# Mutating a minibinder against 5′-nucleotidase, deoxy, cytosolic type C

The target is 5′-nucleotidase, deoxy, cytosolic type C.

Target sequence: MERVIIDMDEVIADPMGAMITWYEKEYGLTVDLTKMKGSWVPGFPEQHQPLIRARLFEPGFFRDLPVMKDSVDVLKEMNKRYEIFIVSAATEFPNSLKDKLDWLMEHFPFFTWKQLVLCGEKRMVFGDHMIDDHVRHLQHFNGRKHLFTAAHNMDISGYDRINSWQDAAAIFLK

Starting binder sequence: SVEELLKALDPKHTPEERKFVMAMWLLIKIRRGEISPRDEAEVKLIMAREDGDEEAIRKYEEFLASQ

Structure prediction before any mutation:
């Protein structure tokens, strides 16, 4: 049974979308999409960027994130055919750890607690496939690499790309 | 909708900025569940026509015709 390593943020959970929605409601302002190449924080007004970064450390931010479209249905089927691990570089945000566990168990109840890995570094993670939005994690992986489309990587070339969980289904569930 | 997208575009955007803004706008709408498959295909057709991507143009024209 092949092993698939799957990132959490910007792959099955939508922290960018959550932050934009919160910001627009809280301040009544919009983000500048032209400034989001490579990173989405620069799309927020400069005076509020420290606040946006600080919010990533707040307890509860990761608890209520939107779920990526089709991810639940596709991963439920993939979990019958593959050895799946959800691997998140989460320890930079210590208050996120319980939030991420609770969030995963709520939305993906077909996973067990043994299938979540919370870490700071992913270089020791081995498998047959990796689905991740960051090249820094993919570049060290020894298996097949799949770049999941996110704001900060839209201009990156040189990787096989997954634009949606329907694309993932076509690759993994044929 | 396509109308909402057109309001978000700035005539002063470079062609590269315009393409990036359309892609970002679409990503956000898809993630929020705020766009129908028909409207998504219409936006993608606009993007394909601006790129001159004949295969993508045919794909999205055929999809829209079947709706």
């Amino acid at each position: 049974m092949e092993r698939v390593i799957i990132d959490m943020d910007e792959v099955i959970a939508d922290p960018m979308g959550a932050m934009i929605t919160w910001y627009e409601k809280e301040y009544g302002l919009t983000v500048d999409l032209t400034k989001m190449k490579g990173s989405w924080v620069p799309g927020f007004p400069e005076q509020h960027q420290p606040l946006i970064r600080a919010r990533l450390f707040e307890p509860g931010f990761f608890r209520d994130l939107p779920v990526m479209k089709d991810s639940v249905d596709v991963l439920k089927e993939m979990n019958k055919r593959y050895e799946i691990f959800i691997v998140s570089a989460a320890t930079e945000f210590p208050n996120s750890l319980k939030d991420k566990l609770d969030w995963l168990m709520e939305h993906f109840p077909f996973f067990t607690w043994k299938q979540l890995v919370l870490c700071g570094e992913k270089r020791m993670v081995f498998g047959d496939h990796m689905i991740d939005d960051h090249v820094r994690h993919l570049q060290h992986f020894n298996g097949r690499k799949h770049l999941f489309t996110a704001a900060h990587n839209m201009d990156i070339s040189g990787y096989d790309r997954i634009n949606s969980w329907q694309d993932a289904a076509a690759i993994f569930l044929k | 909708s396509v109308e909402e997208l057109l309001k978000a575009l700035d005539p002063k955007h470079t062609p590269e900025e315009r393409k990036f803004v359309m892609a970002m706008w679409l990503l956000i709408k898809i993630r929020r569940g705020e766009i129908s498959p028909r409207d998504e295909a219409e936006v993608k057709l606009i993007m394909a026509r601006e790129d001159g991507d004949e295969e993508a143009i045919r794909k999205y024209e055929e999809f829209l015709a079947s709706q």

All structures and mutational effects described here are computed predictions, not measurements.

## R32Q+E34G

For binding to the target, R32Q+E34G is predicted to be detrimental. Binder Arg32 hydrogen-bonds to target Thr21, whereas the shorter Gln32 only grazes that residue and Gly17. Binder position 34 makes no lasting contact either way, so the lost bond is the likelier cause. The starting design remains the parent, the design on which the next mutant is built.

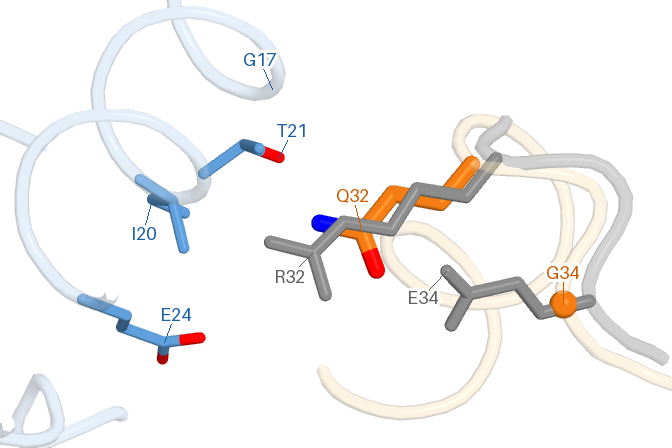
R32Q+E34G near target Gly17, Thr21 and Glu24, with old side chains gray, new ones orange and target residues blue. Dashes in these pictures mark polar contacts in a single prediction; some don't hold up in repeat predictions, and the text doesn't count them.

## A8R+A23R

Of the parent and the A8R+A23R mutant, the better predicted binder is the mutant. In binder helix 1, Ala8 has no steady partner, but Arg8 forms a salt bridge with target Glu24. In helix 2, Arg23 keeps alanine's packing against target Met154, hydrogen-bonds to its backbone and pairs with target Asp155. Both arginines reach acidic groups, so either may account for the gain. This mutant becomes the parent.

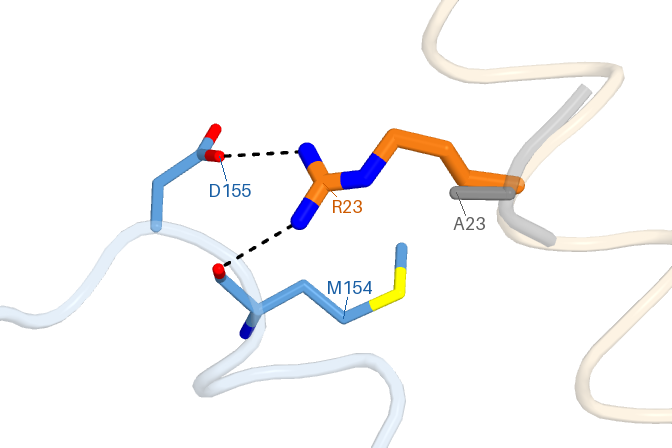
A23R beside target Met154 and Asp155.

## R31F

In terms of predicted binding, R31F is a large step backward from the parent. Binder Arg31 forms salt bridges with target Glu10 and Asp14, bonds to the backbone of Glu10 and Thr149, and rests against Met68. The mutant cannot be placed reliably on the target, probably because a phenyl ring offers this acidic site neither charge nor hydrogen bonds.

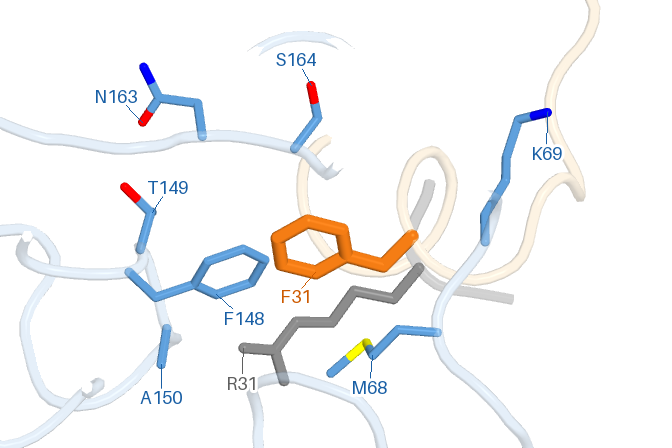
R31F among target Met68, Lys69, Phe148 and Thr149.

## F20I+R23W

Introduced into this binder, F20I+R23W is a major setback for predicted binding. The parent's Phe20 lies against target Leu33, Met36, Lys37 and Met154, while its Arg23 pairs with target Asp155. Tryptophan cannot preserve that salt bridge, but the mutant's binding geometry is uncertain and the two effects cannot be separated.

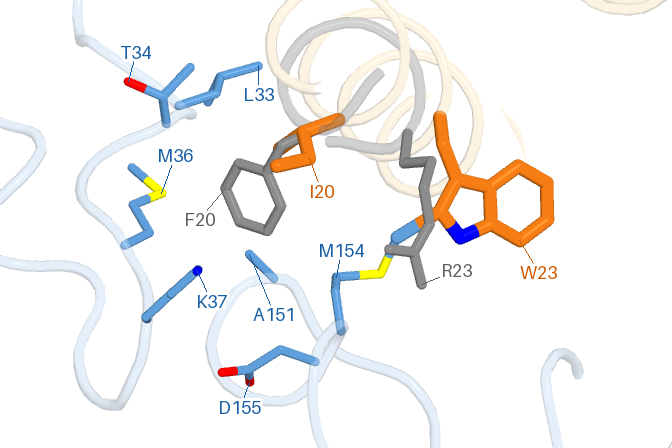
F20I+R23W near target Leu33, Met36, Met154 and Asp155.

## F20H+M24K

With F20H+M24K, affinity is expected to fall sharply. Binder His20 gives up phenylalanine's packing and only brushes target Asp155. Binder Met24 sits among target Met16, Leu33, Met36, Ala151 and Met154; Lys24 finds backbone hydrogen bonds there but retains only part of the packing. Placing a charge in such nonpolar surroundings may cost more than those bonds return.

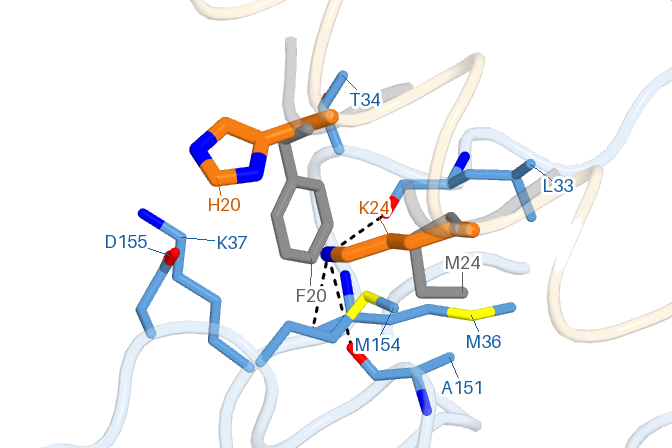
F20H+M24K with target Leu33, Met36, Ala151 and Asp155.

## F20L+L27F

Grafting F20L+L27F onto the parent loosens its modelled grip on the target. Binder Phe27 keeps leucine's contacts with target Ala150 and Ala151 and adds Thr149 and Met154. However, binder Leu20 trades phenylalanine's broad packing for target Thr34 alone, and binder His13, Val21 and Arg23 also lose interactions. The added contact apparently fails to offset these losses.

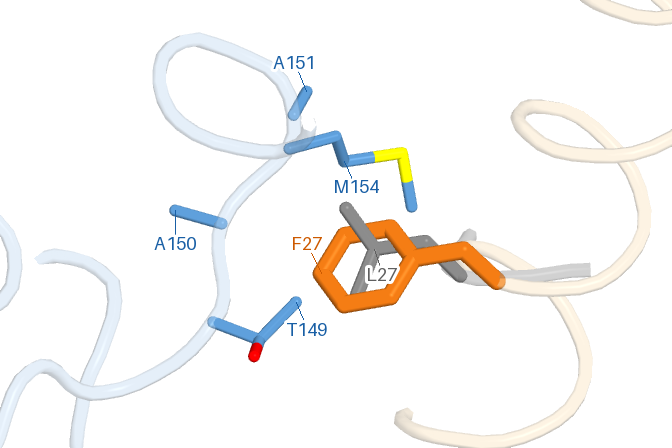
L27F against target Thr149, Ala150, Ala151 and Met154.

## V21I+R31Y

For binding, V21I+R31Y is predicted to be strongly detrimental. In the parent, Val21 touches target Leu33 and Arg31 engages target Glu10 and Asp14. No dependable arrangement emerges for the mutant. Given the result of R31F, removal of the arginine is the main suspect.

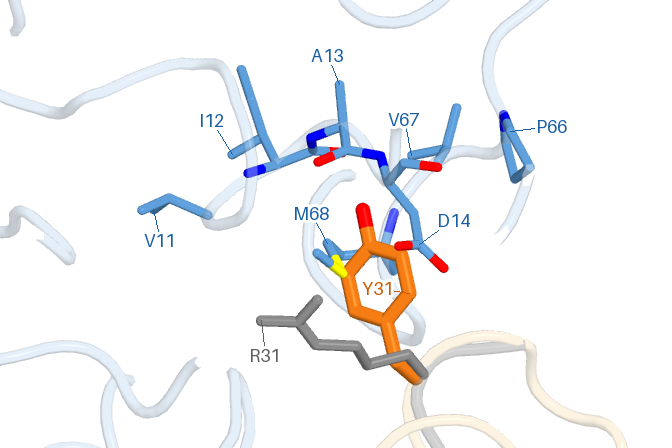
R31Y, overlaid on the parent's pose, near target Asp14, Val67 and Met68.

## F20I+R31Y

Between the parent and the F20I+R31Y mutant, the predictions favor the parent by far. The binder loses both the ring lying against target Met36 and the charge facing target Glu10 and Asp14. Its new contacts cannot be assigned with confidence, though tyrosine's hydroxyl is presumably a poor substitute for a cation.

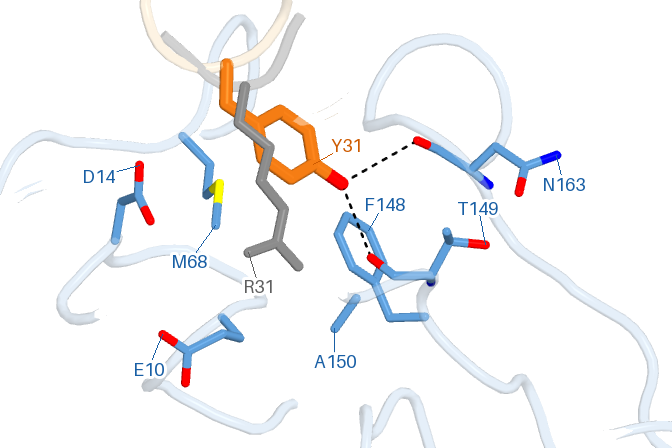
R31Y with target Glu10, Asp14, Met68 and Thr149.

## F20R+M24V

In terms of computed binding, F20R+M24V is an improvement over the parent. Binder Arg20 exchanges much of phenylalanine's nonpolar packing for a salt bridge with target Asp155 and a hydrogen bond to the Ala151 backbone. It also lies along target Thr34 and Lys37, despite the lysine's like charge.

Binder Val24 no longer reaches target Met16 or Met36 but keeps Leu33, Ala151 and Met154, and binder Leu27 now touches that same Met154. The new polar bonds may outweigh the lost packing, although neither mutation is tested alone. Both pass into the new parent.

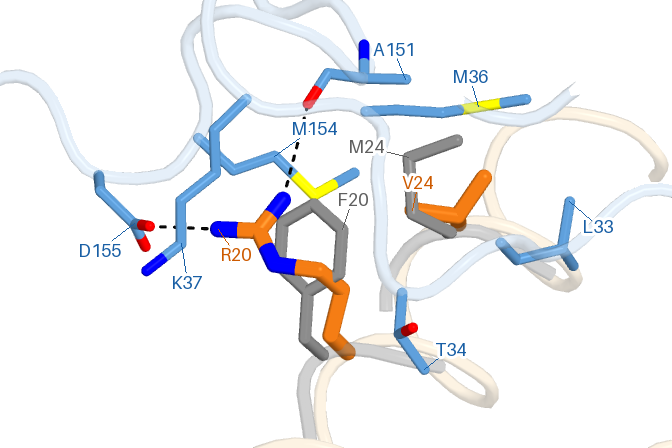
F20R+M24V among target Leu33, Lys37, Ala151 and Asp155.

## R31H

Introducing R31H is a setback for predicted binding. Binder His31 preserves the packing against target Met68 and the main-chain bond with Lys69, and it bonds to the backbone of target Asn163. Shorter than arginine and mostly uncharged, it loses the salt bridges to target Glu10 and Asp14, which probably explains the decline.

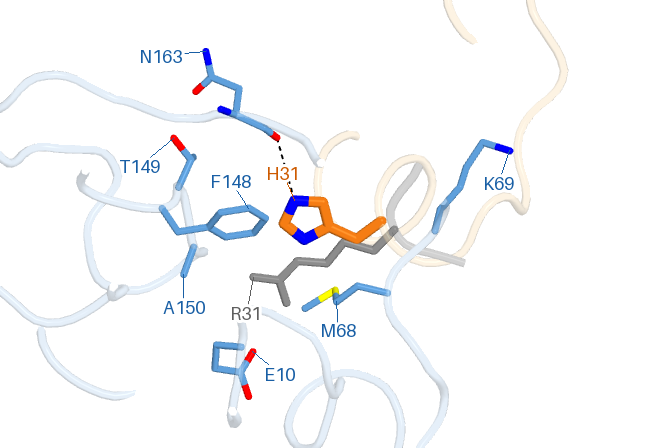
R31H near target Glu10, Met68, Lys69 and Asn163.

## E17L+R32H

With E17L+R32H, predicted affinity drops steeply. The parent's Glu17 touches target Thr34, while its Arg32 pairs with target Asp14 and hydrogen-bonds to Thr21 and the Gly17 backbone. Histidine may be too short for that network, but the mutant has no trustworthy placement, and E17L may contribute.

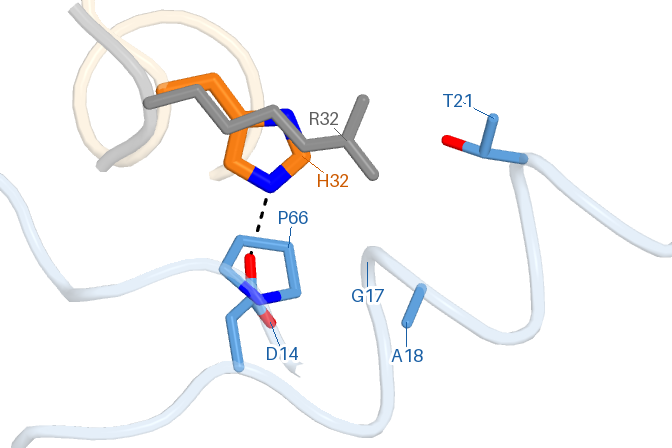
R32H beside target Asp14, Gly17 and Thr21.

## I30N

Grafting I30N onto the parent improves its modelled grip. Isoleucine and asparagine alike only skim target Lys69, so the contacts do not explain the gain. The mutation is carried forward.

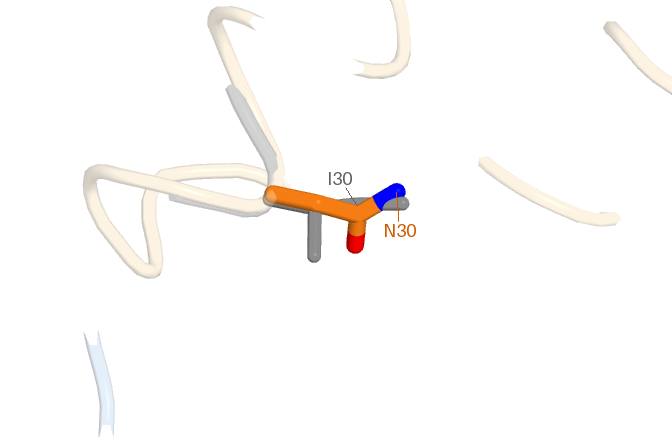
I30N, with no target residue near enough to be drawn.

## V24T+R32E

For binding, V24T+R32E is computed to be highly detrimental. Binder Thr24 brings a hydroxyl into a nonpolar patch and loses valine's contact with target Ala151. Binder Glu32 forfeits arginine's hydrogen bonds to target Gly17 and Thr21, and reverses the charge near an acidic region. Either change could be responsible.

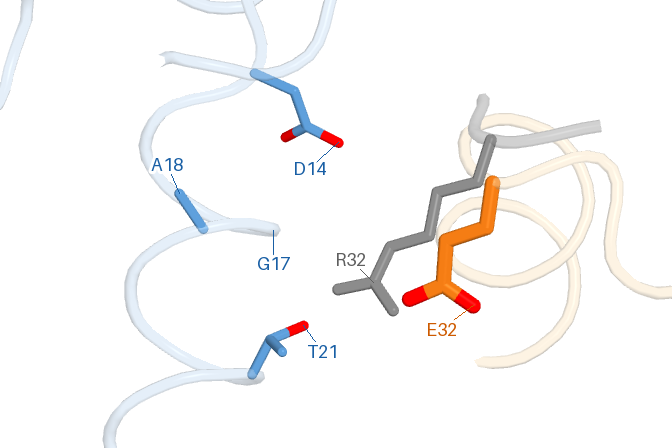
R32E near target Asp14, Gly17 and Thr21.

## N30Q+L64I

Of the parent and the N30Q+L64I mutant, neither is clearly the better predicted binder. Binder Gln30, like asparagine, scarcely meets target Lys69, and position 64 in binder helix 4 has no steady partner before or after. Binder Leu27 loses contact with target Ala151 at no evident net cost. The parent is retained.

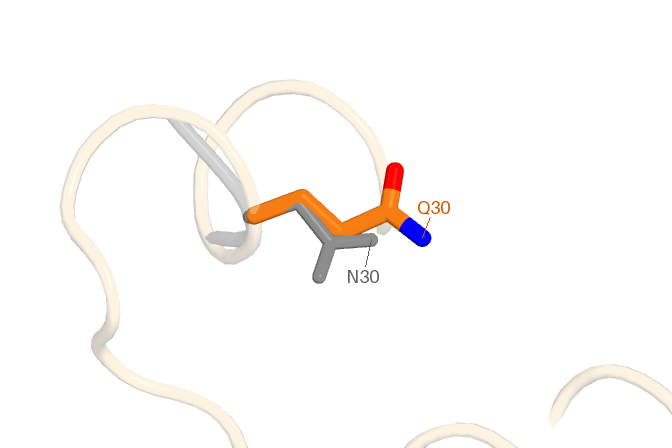
N30Q, with no target residue within drawing range.

## S1G

In terms of predicted binding, S1G is neither a gain nor a loss. The binder's first residue makes no persistent target contact as serine or glycine, and the parent is kept.

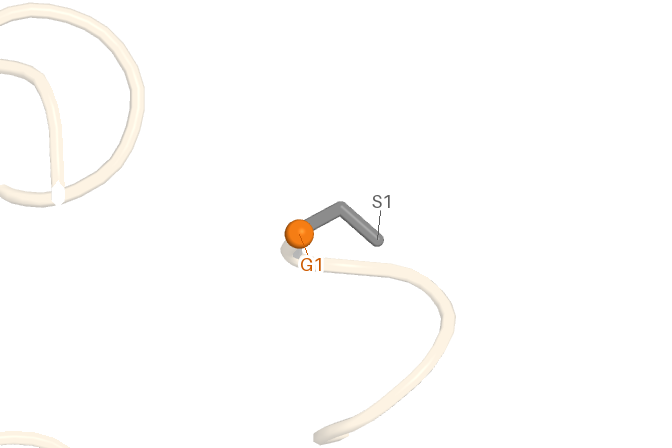
S1G, with no target residue close enough to show.

## V21I+R31Y

Introduced into the present parent, V21I+R31Y is again a severe setback for predicted binding. Binder Ile21 adds target Thr34 to valine's contact with Leu33. Binder Tyr31 lies against target Asp14 and Met68 and bonds to the Thr149 backbone, but arginine's salt bridges are gone. Extra packing seems unable to replace charge pairing here.

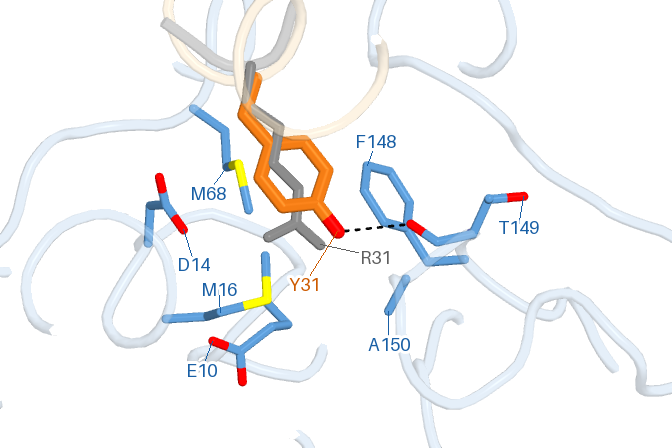
R31Y among target Glu10, Asp14, Met68 and Thr149.

## E17D+R31E

With E17D+R31E, affinity is expected to decrease greatly. Binder Asp17 keeps glutamate's contact with target Thr34. Binder Glu31 still meets target Met68 and Lys69, but loses the salt bridges and sets a negative charge beside target Asp14. This charge reversal is the likelier cause.

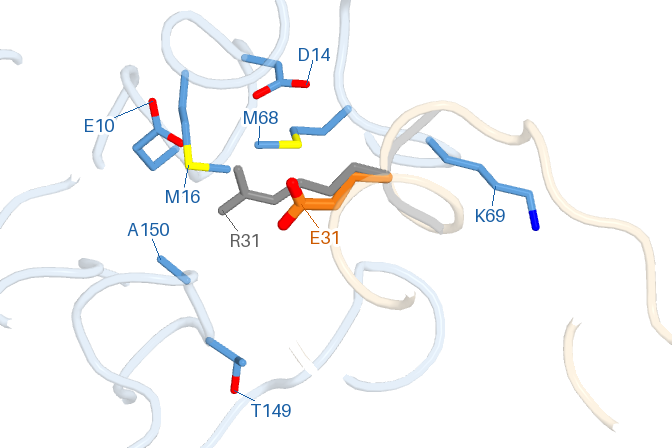
R31E near target Glu10, Asp14, Met68 and Lys69.

## A8R+F20R+A23R+M24V+I30N

The best design overall combines these mutations. It is predicted to bind far better than the starting design, and its interface is modelled with confidence.

Final binder sequence: SVEELLKRLDPKHTPEERKRVMRVWLLIKNRRGEISPRDEAEVKLIMAREDGDEEAIRKYEEFLASQ

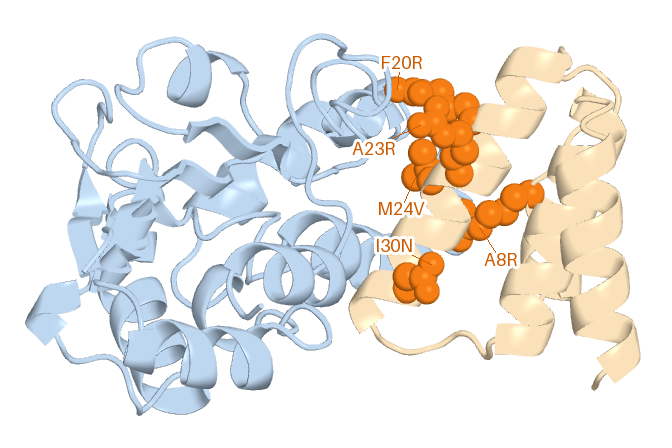
The final complex, with the target pale blue, the binder pale orange and the side chains of A8R+F20R+A23R+M24V+I30N as orange spheres.

The predictions favor a binder whose helix 2 presents a nonpolar center flanked by arginines. In the center, binder Val21, Val24, Leu27 and Ile28 cover the patch formed by target Met16, Leu33, Ala150, Ala151 and Met154. On one flank, binder Arg31 pairs with target Glu10 and Asp14, and binder Arg32 hydrogen-bonds to target Gly17 and Thr21. On the other, binder Arg20 and Arg23 share target Asp155. From helix 1, binder Arg8 reaches target Glu24. Asparagine is also favored over isoleucine at binder position 30, for no reason evident in the contacts.

The clearest change to avoid is replacing binder Arg31, where even single mutations weaken predicted binding. On the less direct evidence of paired mutations, the predictions also disfavor replacing binder Arg23 or Arg32, enlarging Leu27, or putting a polar or charged side chain at position 24.